How does a small protein grip a helical surface where greasy and aromatic side chains lie among many charged ones? Covering hydrocarbon is generally favorable, but a charge stripped of its water needs a new partner. That is the problem at this site on a thiol-disulfide isomerase/thioredoxin from Gammaproteobacteria, the target of a 92-residue minibinder. All structures and binding effects here are computed, not measured in a laboratory.

Target sequence: MAHFYEYLEFSSDEDRENQLEVYVDVKLEAETEEKLKAVGVQGDWLVMAEPYCPDCVEIVAYFQRMTKLNPNINVKYVSRKDNKDRKHFDSDEQQQAVISAQKIPSIFDIRNGKTELVLCEFPQFLKQKMEAEPEKFDELKADFRMGKFGKQVEAELLEILTKA

Starting binder: GKVTITQRFYDKNGNEIAVITVELDDEEDEDEEDEEIEIEIVEDEPDIEDLYYTADYYMWKALKERGLEHAFSGLRRAMAQAFAELRRALAQ

Co-folded model of the target and the binder:
Amino acid sequence: MAHFYEYLEFSSDEDRENQLEVYVDVKLEAETEEKLKAVGVQGDWLVMAEPYCPDCVEIVAYFQRMTKLNPNINVKYVSRKDNKDRKHFDSDEQQQAVISAQKIPSIFDIRNGKTELVLCEFPQFLKQKMEAEPEKFDELKADFRMGKFGKQVEAELLEILTKA
Amino acid sequence: GKVTITQRFYDKNGNEIAVITVELDDEEDEDEEDEEIEIEIVEDEPDIEDLYYTADYYMWKALKERGLEHAFSGLRRAMAQAFAELRRALAQ
Repeated sequence: MAHFYEYLEFSSDEDRENQLEVYVDVKLEAETEEKLKAVGVQGDWLVMAEPYCPDCVEIVAYFQRMTKLNPNINVKYVSRKDNKDRKHFDSDEQQQAVISAQKIPSIFDIRNGKTELVLCEFPQFLKQKMEAEPEKFDELKADFRMGKFGKQVEAELLEILTKA
Repeated sequence: GKVTITQRFYDKNGNEIAVITVELDDEEDEDEEDEEIEIEIVEDEPDIEDLYYTADYYMWKALKERGLEHAFSGLRRAMAQAFAELRRALAQ
């Protein structure tokens, strides 16, 4: 499993720099930072993502910025293109869950050896907007990729990261 | 000619806490040019990895604006060396 600095190399040089552009500009609400720094329980997360994917760029920028605030929260990355290589996984069950998700980005809670998919392709708030207004699907996706929903991404990821 | 890019890092109070300088030789451009990039660290205790990522992105941006993207991989190696020096200085 890879760290964020290795994830940045999963795609092209340009894709790495596009990821970094979004990552360096993320600014979290003070309440988000306070809550994340207060997490005392060990967290373990696996993210299937690649920087060429604009949906991954948006989600990973927030997820990485948020999880790095607390050393109790560990994050590892795997590419979709390499997810058939068993060496990237702790178990066959973990690998099968990741392969079965198929979509990127996908985030898994892997604490205590579980493999629970908590985000697949789009955040839940965005899926709900897309379901409510299916004729606006392309507009909503473009707005998400432009960062227009950054505060809602932050709020949903905070809920995911702090859920007991 | 030479292109010299200097990145200067500042804390919240405006104190300079680090300087990273890299050079490249652009044989296609006869002019010598200097570019300065000022970076403010908003955190009280800056994360060294985030400083590197910020420097990496701003270097890329500066090169792209000048049509020098082809030189970036070599400059990343030079930046890694300069950043190792910065890491040692901050650890004192």

The binder's first helix lays Asp50, Tyr53, Asp56, Tyr57 and Trp60 against the target, joined by Asp47 from a loop and Phe72 and Arg76 from the second helix. Each mutant is made from, and compared with, the best design so far, called the reference.

Computationally, the binder carrying serine in place of Asp50 and histidine in place of Tyr53 binds comparably to the starting design, which remains the reference. Asp50 forms salt bridges with the target's Arg65 and Lys68, while Tyr53 rests against its Phe4, Leu8, Leu20 and Tyr23. The mutant sits differently: serine only grazes the target, and histidine hydrogen-bonds to Arg65 and Lys68, perhaps compensating for the lost contacts.

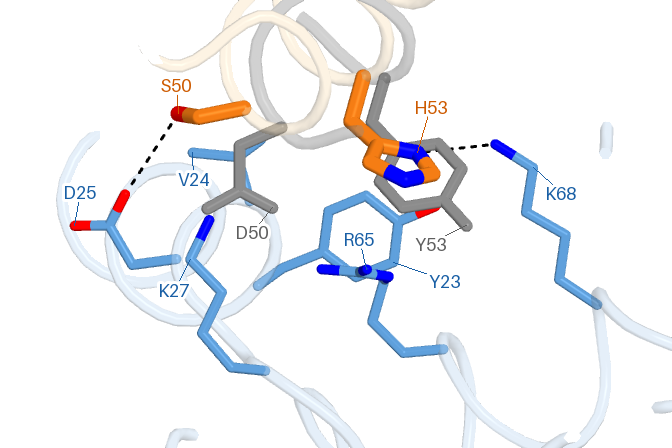
Histidine in place of Tyr53 and serine in place of Asp50, with the old binder overlaid on the new pose, old side chains gray, new ones orange, and target residues including Tyr23, Arg65 and Lys68 blue. Only one of the repeated predictions is pictured each time, with dashes for its possible hydrogen bonds; the text goes by what most predictions agree on, which may be fewer bonds.

With glutamate in place of Asp56 and proline in place of Tyr57, predicted engagement of the target is far worse. Tyr57 normally touches and hydrogen-bonds to the target's Glu21, but this mutant cannot be reliably placed. Proline lacks the backbone amide hydrogen that a helix uses, making it the likelier culprit.

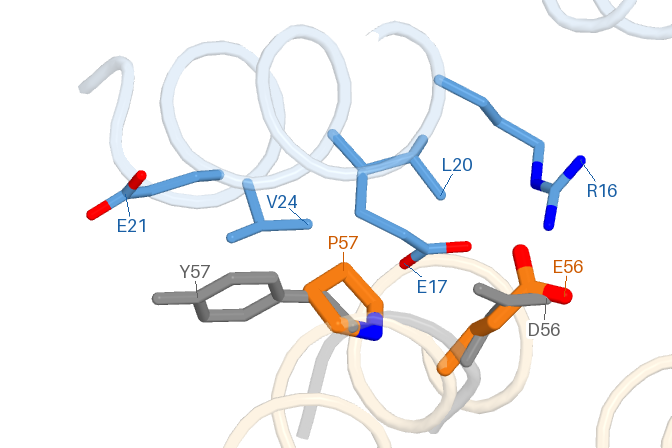
Proline in place of Tyr57 and glutamate in place of Asp56, overlaid on the earlier pose near target Arg16, Glu17 and Glu21.

Given alanine in place of Tyr53, the binder is expected to bind far less readily. No dependable pose emerges, probably because a methyl group cannot fill the ring's space among the target's Phe4, Leu8, Leu20 and Tyr23.

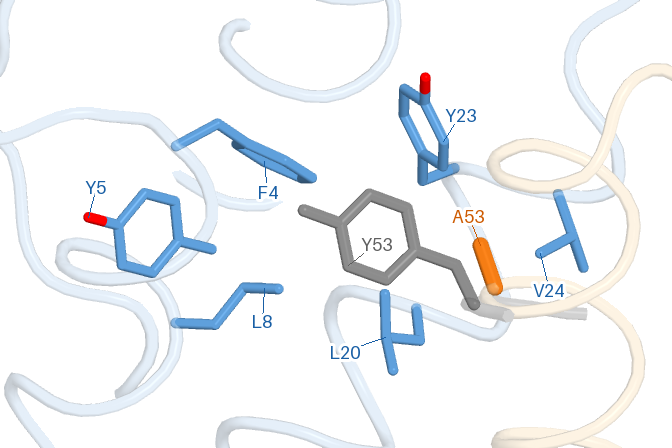
Alanine in place of Tyr53, overlaid on the earlier pose near target Phe4, Leu8, Leu20 and Tyr23.

The mutant with leucine in place of Phe72 and glutamate in place of Arg76 is a weaker predicted binder. In the reference, Phe72 leans on the target's Glu17 and Arg76 pairs with its Glu9. Now the pose shifts, and both new side chains meet the target's Tyr5. Reversing a charge beside Glu9 could be responsible, though neither swap is tested alone.

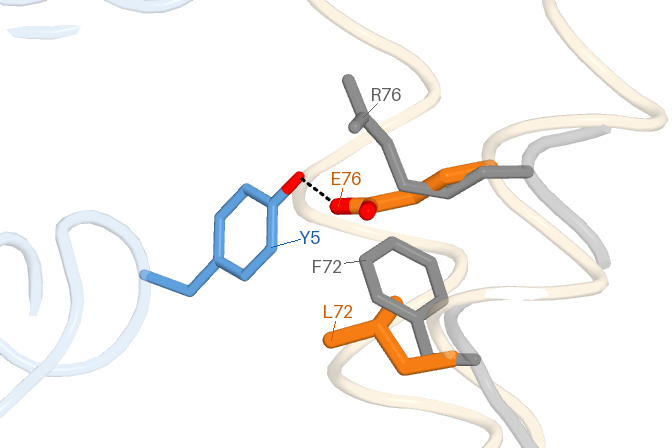
Glutamate in place of Arg76 and leucine in place of Phe72 near target Tyr5, with the old binder overlaid on the new pose.

The binder carrying alanine in place of Asp56 compares very unfavorably with the reference in computed binding. Asp56 touches the target's Leu20 and lies close to its Glu17, so removing the acid might seem to relieve repulsion. Yet the mutant finds no convincing pose, a loss those contacts do not readily explain.

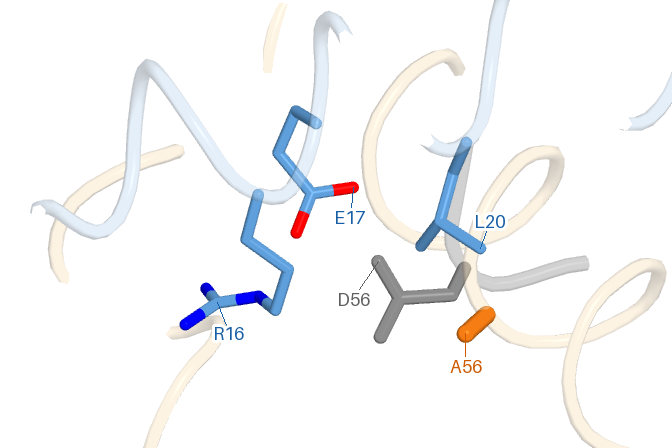
Alanine in place of Asp56, with target Arg16, Glu17 and Leu20.

With threonine in place of Asp50 and isoleucine in place of Phe72, modelled engagement is worse. Threonine hydrogen-bonds to the target's Lys68 but gives up the salt bridges to its Arg65 and Lys68 and a hydrogen bond to its Tyr23. Isoleucine makes no lasting contact where phenylalanine met the target's Glu17. Either loss could matter.

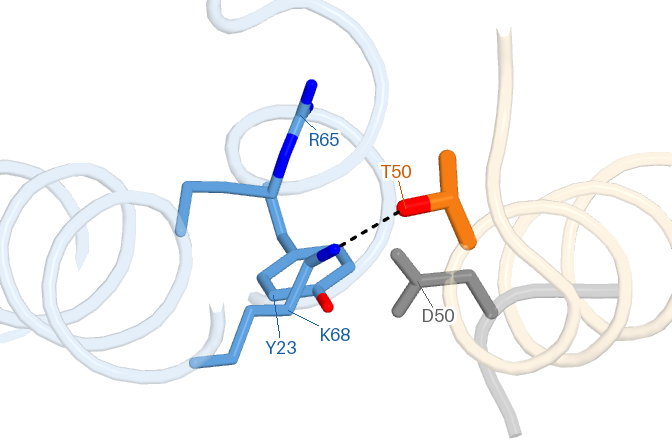
Threonine in place of Asp50, with target Tyr23, Arg65 and Lys68.

Given asparagine in place of Asp47 and tyrosine in place of Arg76, the binder is predicted to bind much less readily. Asp47's salt bridge to the target's Lys68 disappears, as does Arg76's to its Glu9. In the altered pose, asparagine has no steady partner and tyrosine lies against the target's Tyr5, apparently a poor exchange for paired charges.

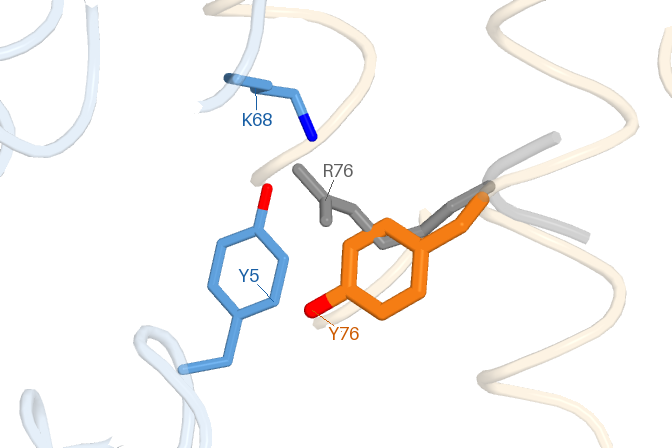
Tyrosine in place of Arg76, with target Tyr5 and Lys68 and the old binder overlaid on the new pose.

The mutant with only glutamate in place of Asp56 is a stronger predicted binder and becomes the reference. The extra methylene seems to supply reach: the acid now forms a salt bridge with the target's Arg16 and lies along its Glu17 and Leu20. The gain comes although Glu17's like charge stays close and the binder's Asp50 loses its hydrogen bond to target Tyr23. This result also points to proline as the trouble in the earlier pair.

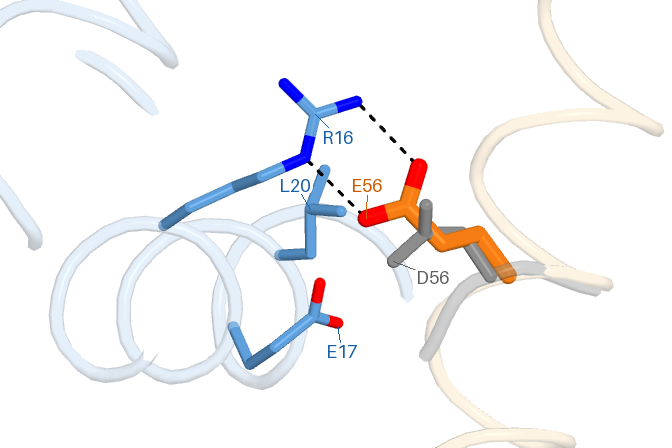
Glutamate in place of Asp56, with target Arg16, Glu17 and Leu20.

Computationally, the binder carrying lysine in place of Tyr57 and asparagine in place of Trp60 binds less well than the reference. Lysine pairs with the target's Asp25 but loses tyrosine's hydrogen bond to its Glu21, while asparagine hardly reaches target Glu17, where tryptophan rested. The lost aromatic surfaces seem to outweigh the gains, which include a salt bridge from binder Lys12 to target Glu33.

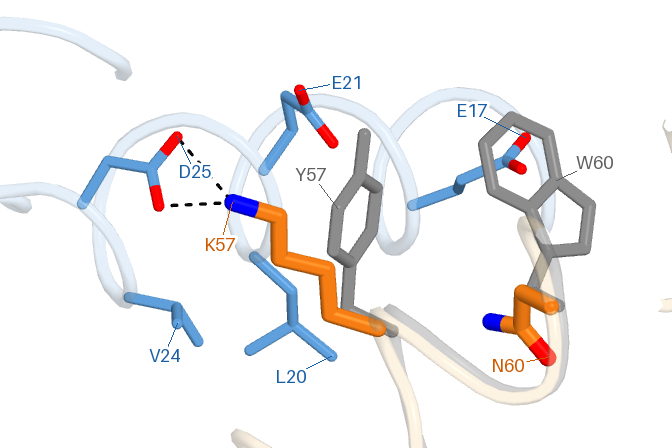
Lysine in place of Tyr57 and asparagine in place of Trp60, with target Glu17, Glu21 and Asp25.

With valine in place of Glu43 and arginine in place of Lys64, predicted engagement is better, and both swaps join the reference. Neither position touches the target consistently, before or after. Elsewhere, binder Asp50 regains its hydrogen bond to target Tyr23, and binder Phe72 leaves target Glu17. These contacts offer no clear explanation.

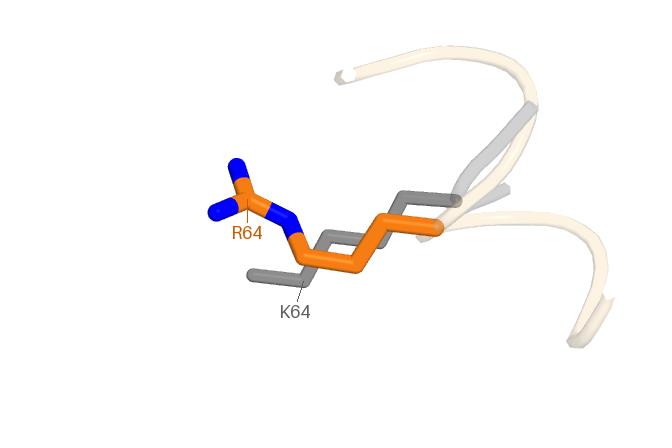
Arginine in place of Lys64, with no target residue near enough to draw.

Given tyrosine in place of Glu56 and lysine in place of Tyr57, the binder is expected to bind far less readily. Tyrosine still touches the target's Arg16 and Leu20, but offers Arg16 a hydrogen bond instead of a salt bridge. Lysine lies against the target's Glu21 and Val24 without the former hydrogen bond to Glu21. Contact alone appears insufficient here.

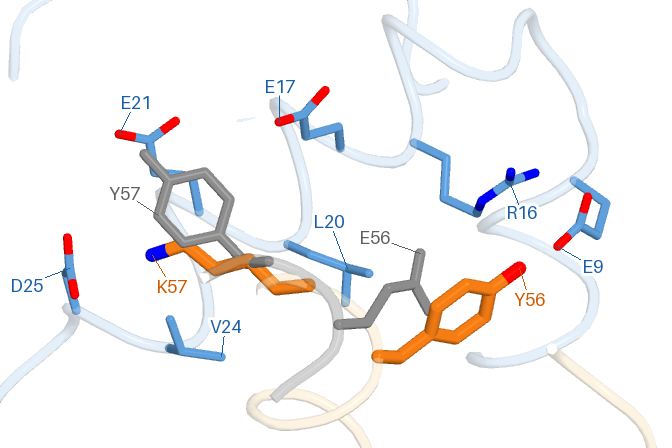
Tyrosine in place of Glu56 and lysine in place of Tyr57, with target Arg16, Leu20, Glu21 and Val24.

The mutant with serine in place of Asp50 and glutamate in place of Tyr52 is a much weaker predicted binder, with no trustworthy pose. Tyr52 only brushes the target's Arg16, so suspicion falls on losing Asp50's salt bridges. However, serine was tolerated alongside His53 in another pose, and the new glutamate may share the blame.

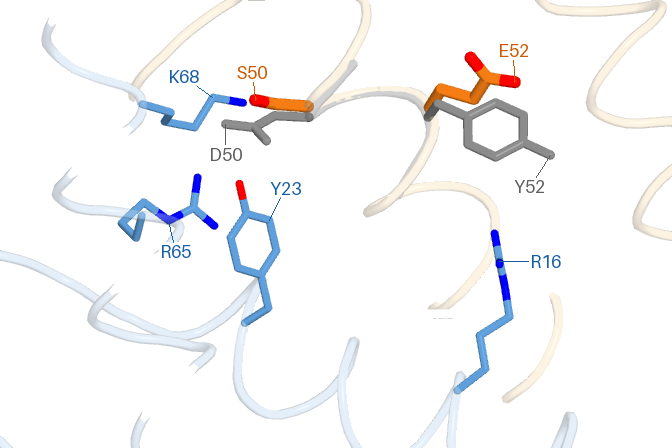
Serine in place of Asp50 and glutamate in place of Tyr52, overlaid on the earlier pose near target Arg16, Arg65 and Lys68.

Computationally, the binder carrying lysine in place of Glu56 binds far worse than the reference. Its placement is uncertain, but a positive charge would forfeit the salt bridge to the target's Arg16 and probably repel that residue. The target's nearby Glu17 evidently offers no rescue.

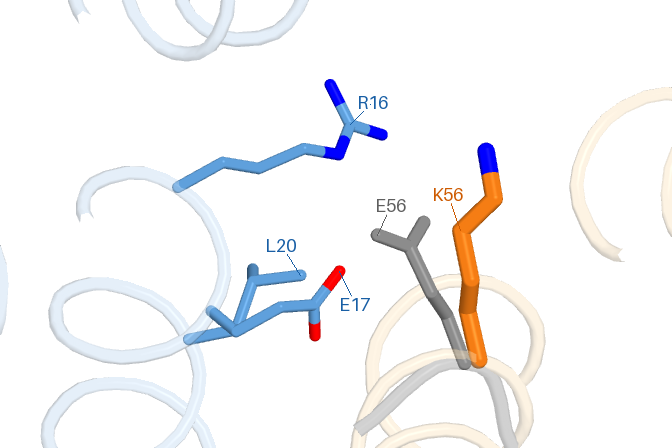
Lysine in place of Glu56, overlaid on the earlier pose near target Arg16, Glu17 and Leu20.

With glutamate in place of Asp44 and aspartate in place of Glu49, modelled engagement is about equal, and the reference stands. Either acid at binder position 44 merely skims the target's Lys27. The shorter Asp49 loses a salt bridge to target Lys68, possibly offset by a new one between binder Arg64 and target Glu14.

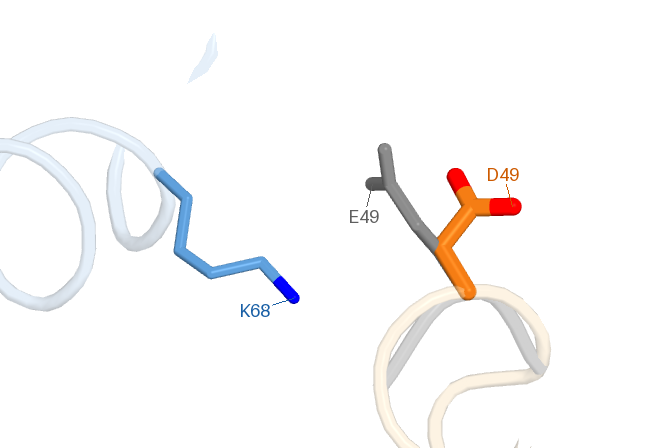
Aspartate in place of Glu49, with target Lys68.

Given tyrosine in place of Glu45 and tryptophan in place of Tyr53, the binder is predicted to bind more readily and becomes the reference. Glu45 paired with the target's Lys37 but sat near its like-charged Glu33. Tyrosine instead hydrogen-bonds to Glu33 and the backbone of target Leu28, and rests against target Glu33 and Arg65. Tryptophan keeps the contacts with the target's Phe4, Leu8 and Leu20, and its broader ring also reaches Tyr5 and Tyr23 there. Relieved repulsion and fuller burial may both contribute.

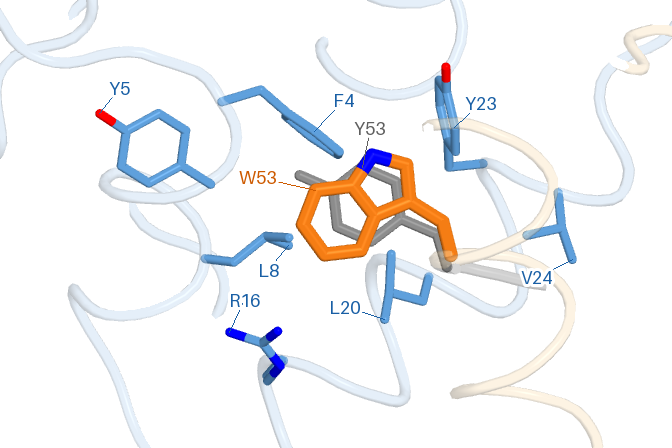
Tryptophan in place of Tyr53, with target Phe4, Tyr5, Leu8, Leu20 and Tyr23.

The mutant with phenylalanine in place of both Glu49 and Glu56 is a far weaker predicted binder, and no reliable complex emerges. The acids paired with the target's Lys68 and Arg16, respectively, and uncharged rings presumably leave those charges poorly satisfied.

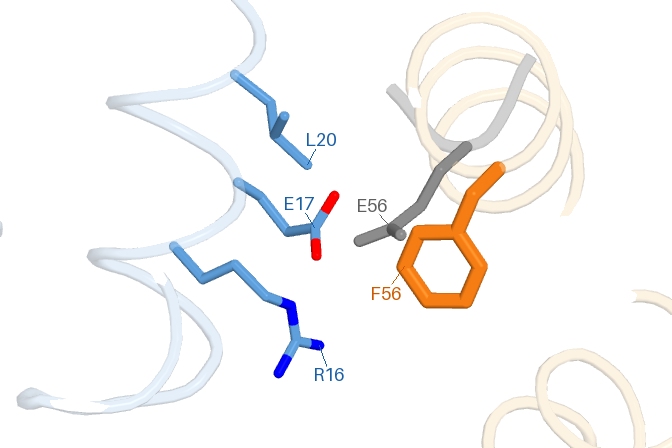
Phenylalanine in place of Glu56, with target Arg16, Glu17 and Leu20.

The best design overall carries Val43, Tyr45, Trp53, Glu56 and Arg64. It is predicted to bind far better than the starting binder, through a confidently modelled interface.

Final binder: GKVTITQRFYDKNGNEIAVITVELDDEEDEDEEDEEIEIEIVVDYPDIEDLYWTAEYYMWKALRERGLEHAFSGLRRAMAQAFAELRRALAQ

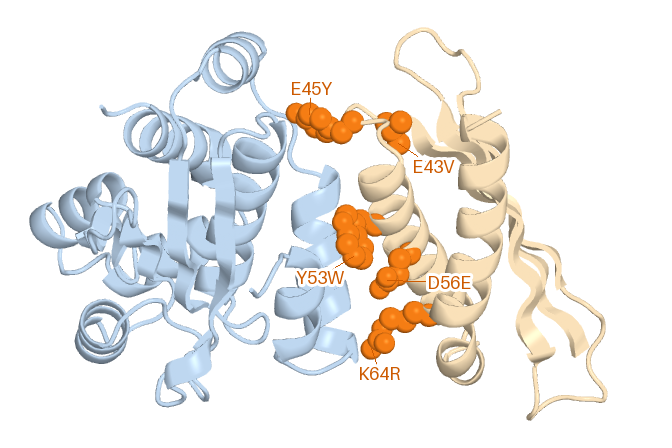
The whole final complex, with the target pale blue, the binder pale orange and the side chains that differ from the start as orange spheres.

The predictions favor an aromatic anchor flanked by well-placed acids. Binder position 53 suits a large ring against the target's Phe4, Tyr5, Leu8, Leu20 and Tyr23. Position 56 prefers an acid, best a glutamate long enough to reach target Arg16, the only improvement traced to a single swap. Acids at binder positions 47, 49 and 50 meet the target's Lys68, with Asp50 also engaging its Arg65 and Tyr23.

Around this center, the favored binder sets Tyr45, Tyr57 and Trp60 against the target's Glu33, Glu21 and Glu17, respectively. In the final model, binder Arg64 pairs with target Glu14, and binder Arg76 with target Glu9 and Asp13. The predictions argue against alanine at binder position 53 and alanine or lysine at 56. Less directly, paired swaps warn against rings at 56, proline within the first helix, and giving up the aromatics at 57 and 60 or the arginine at 76.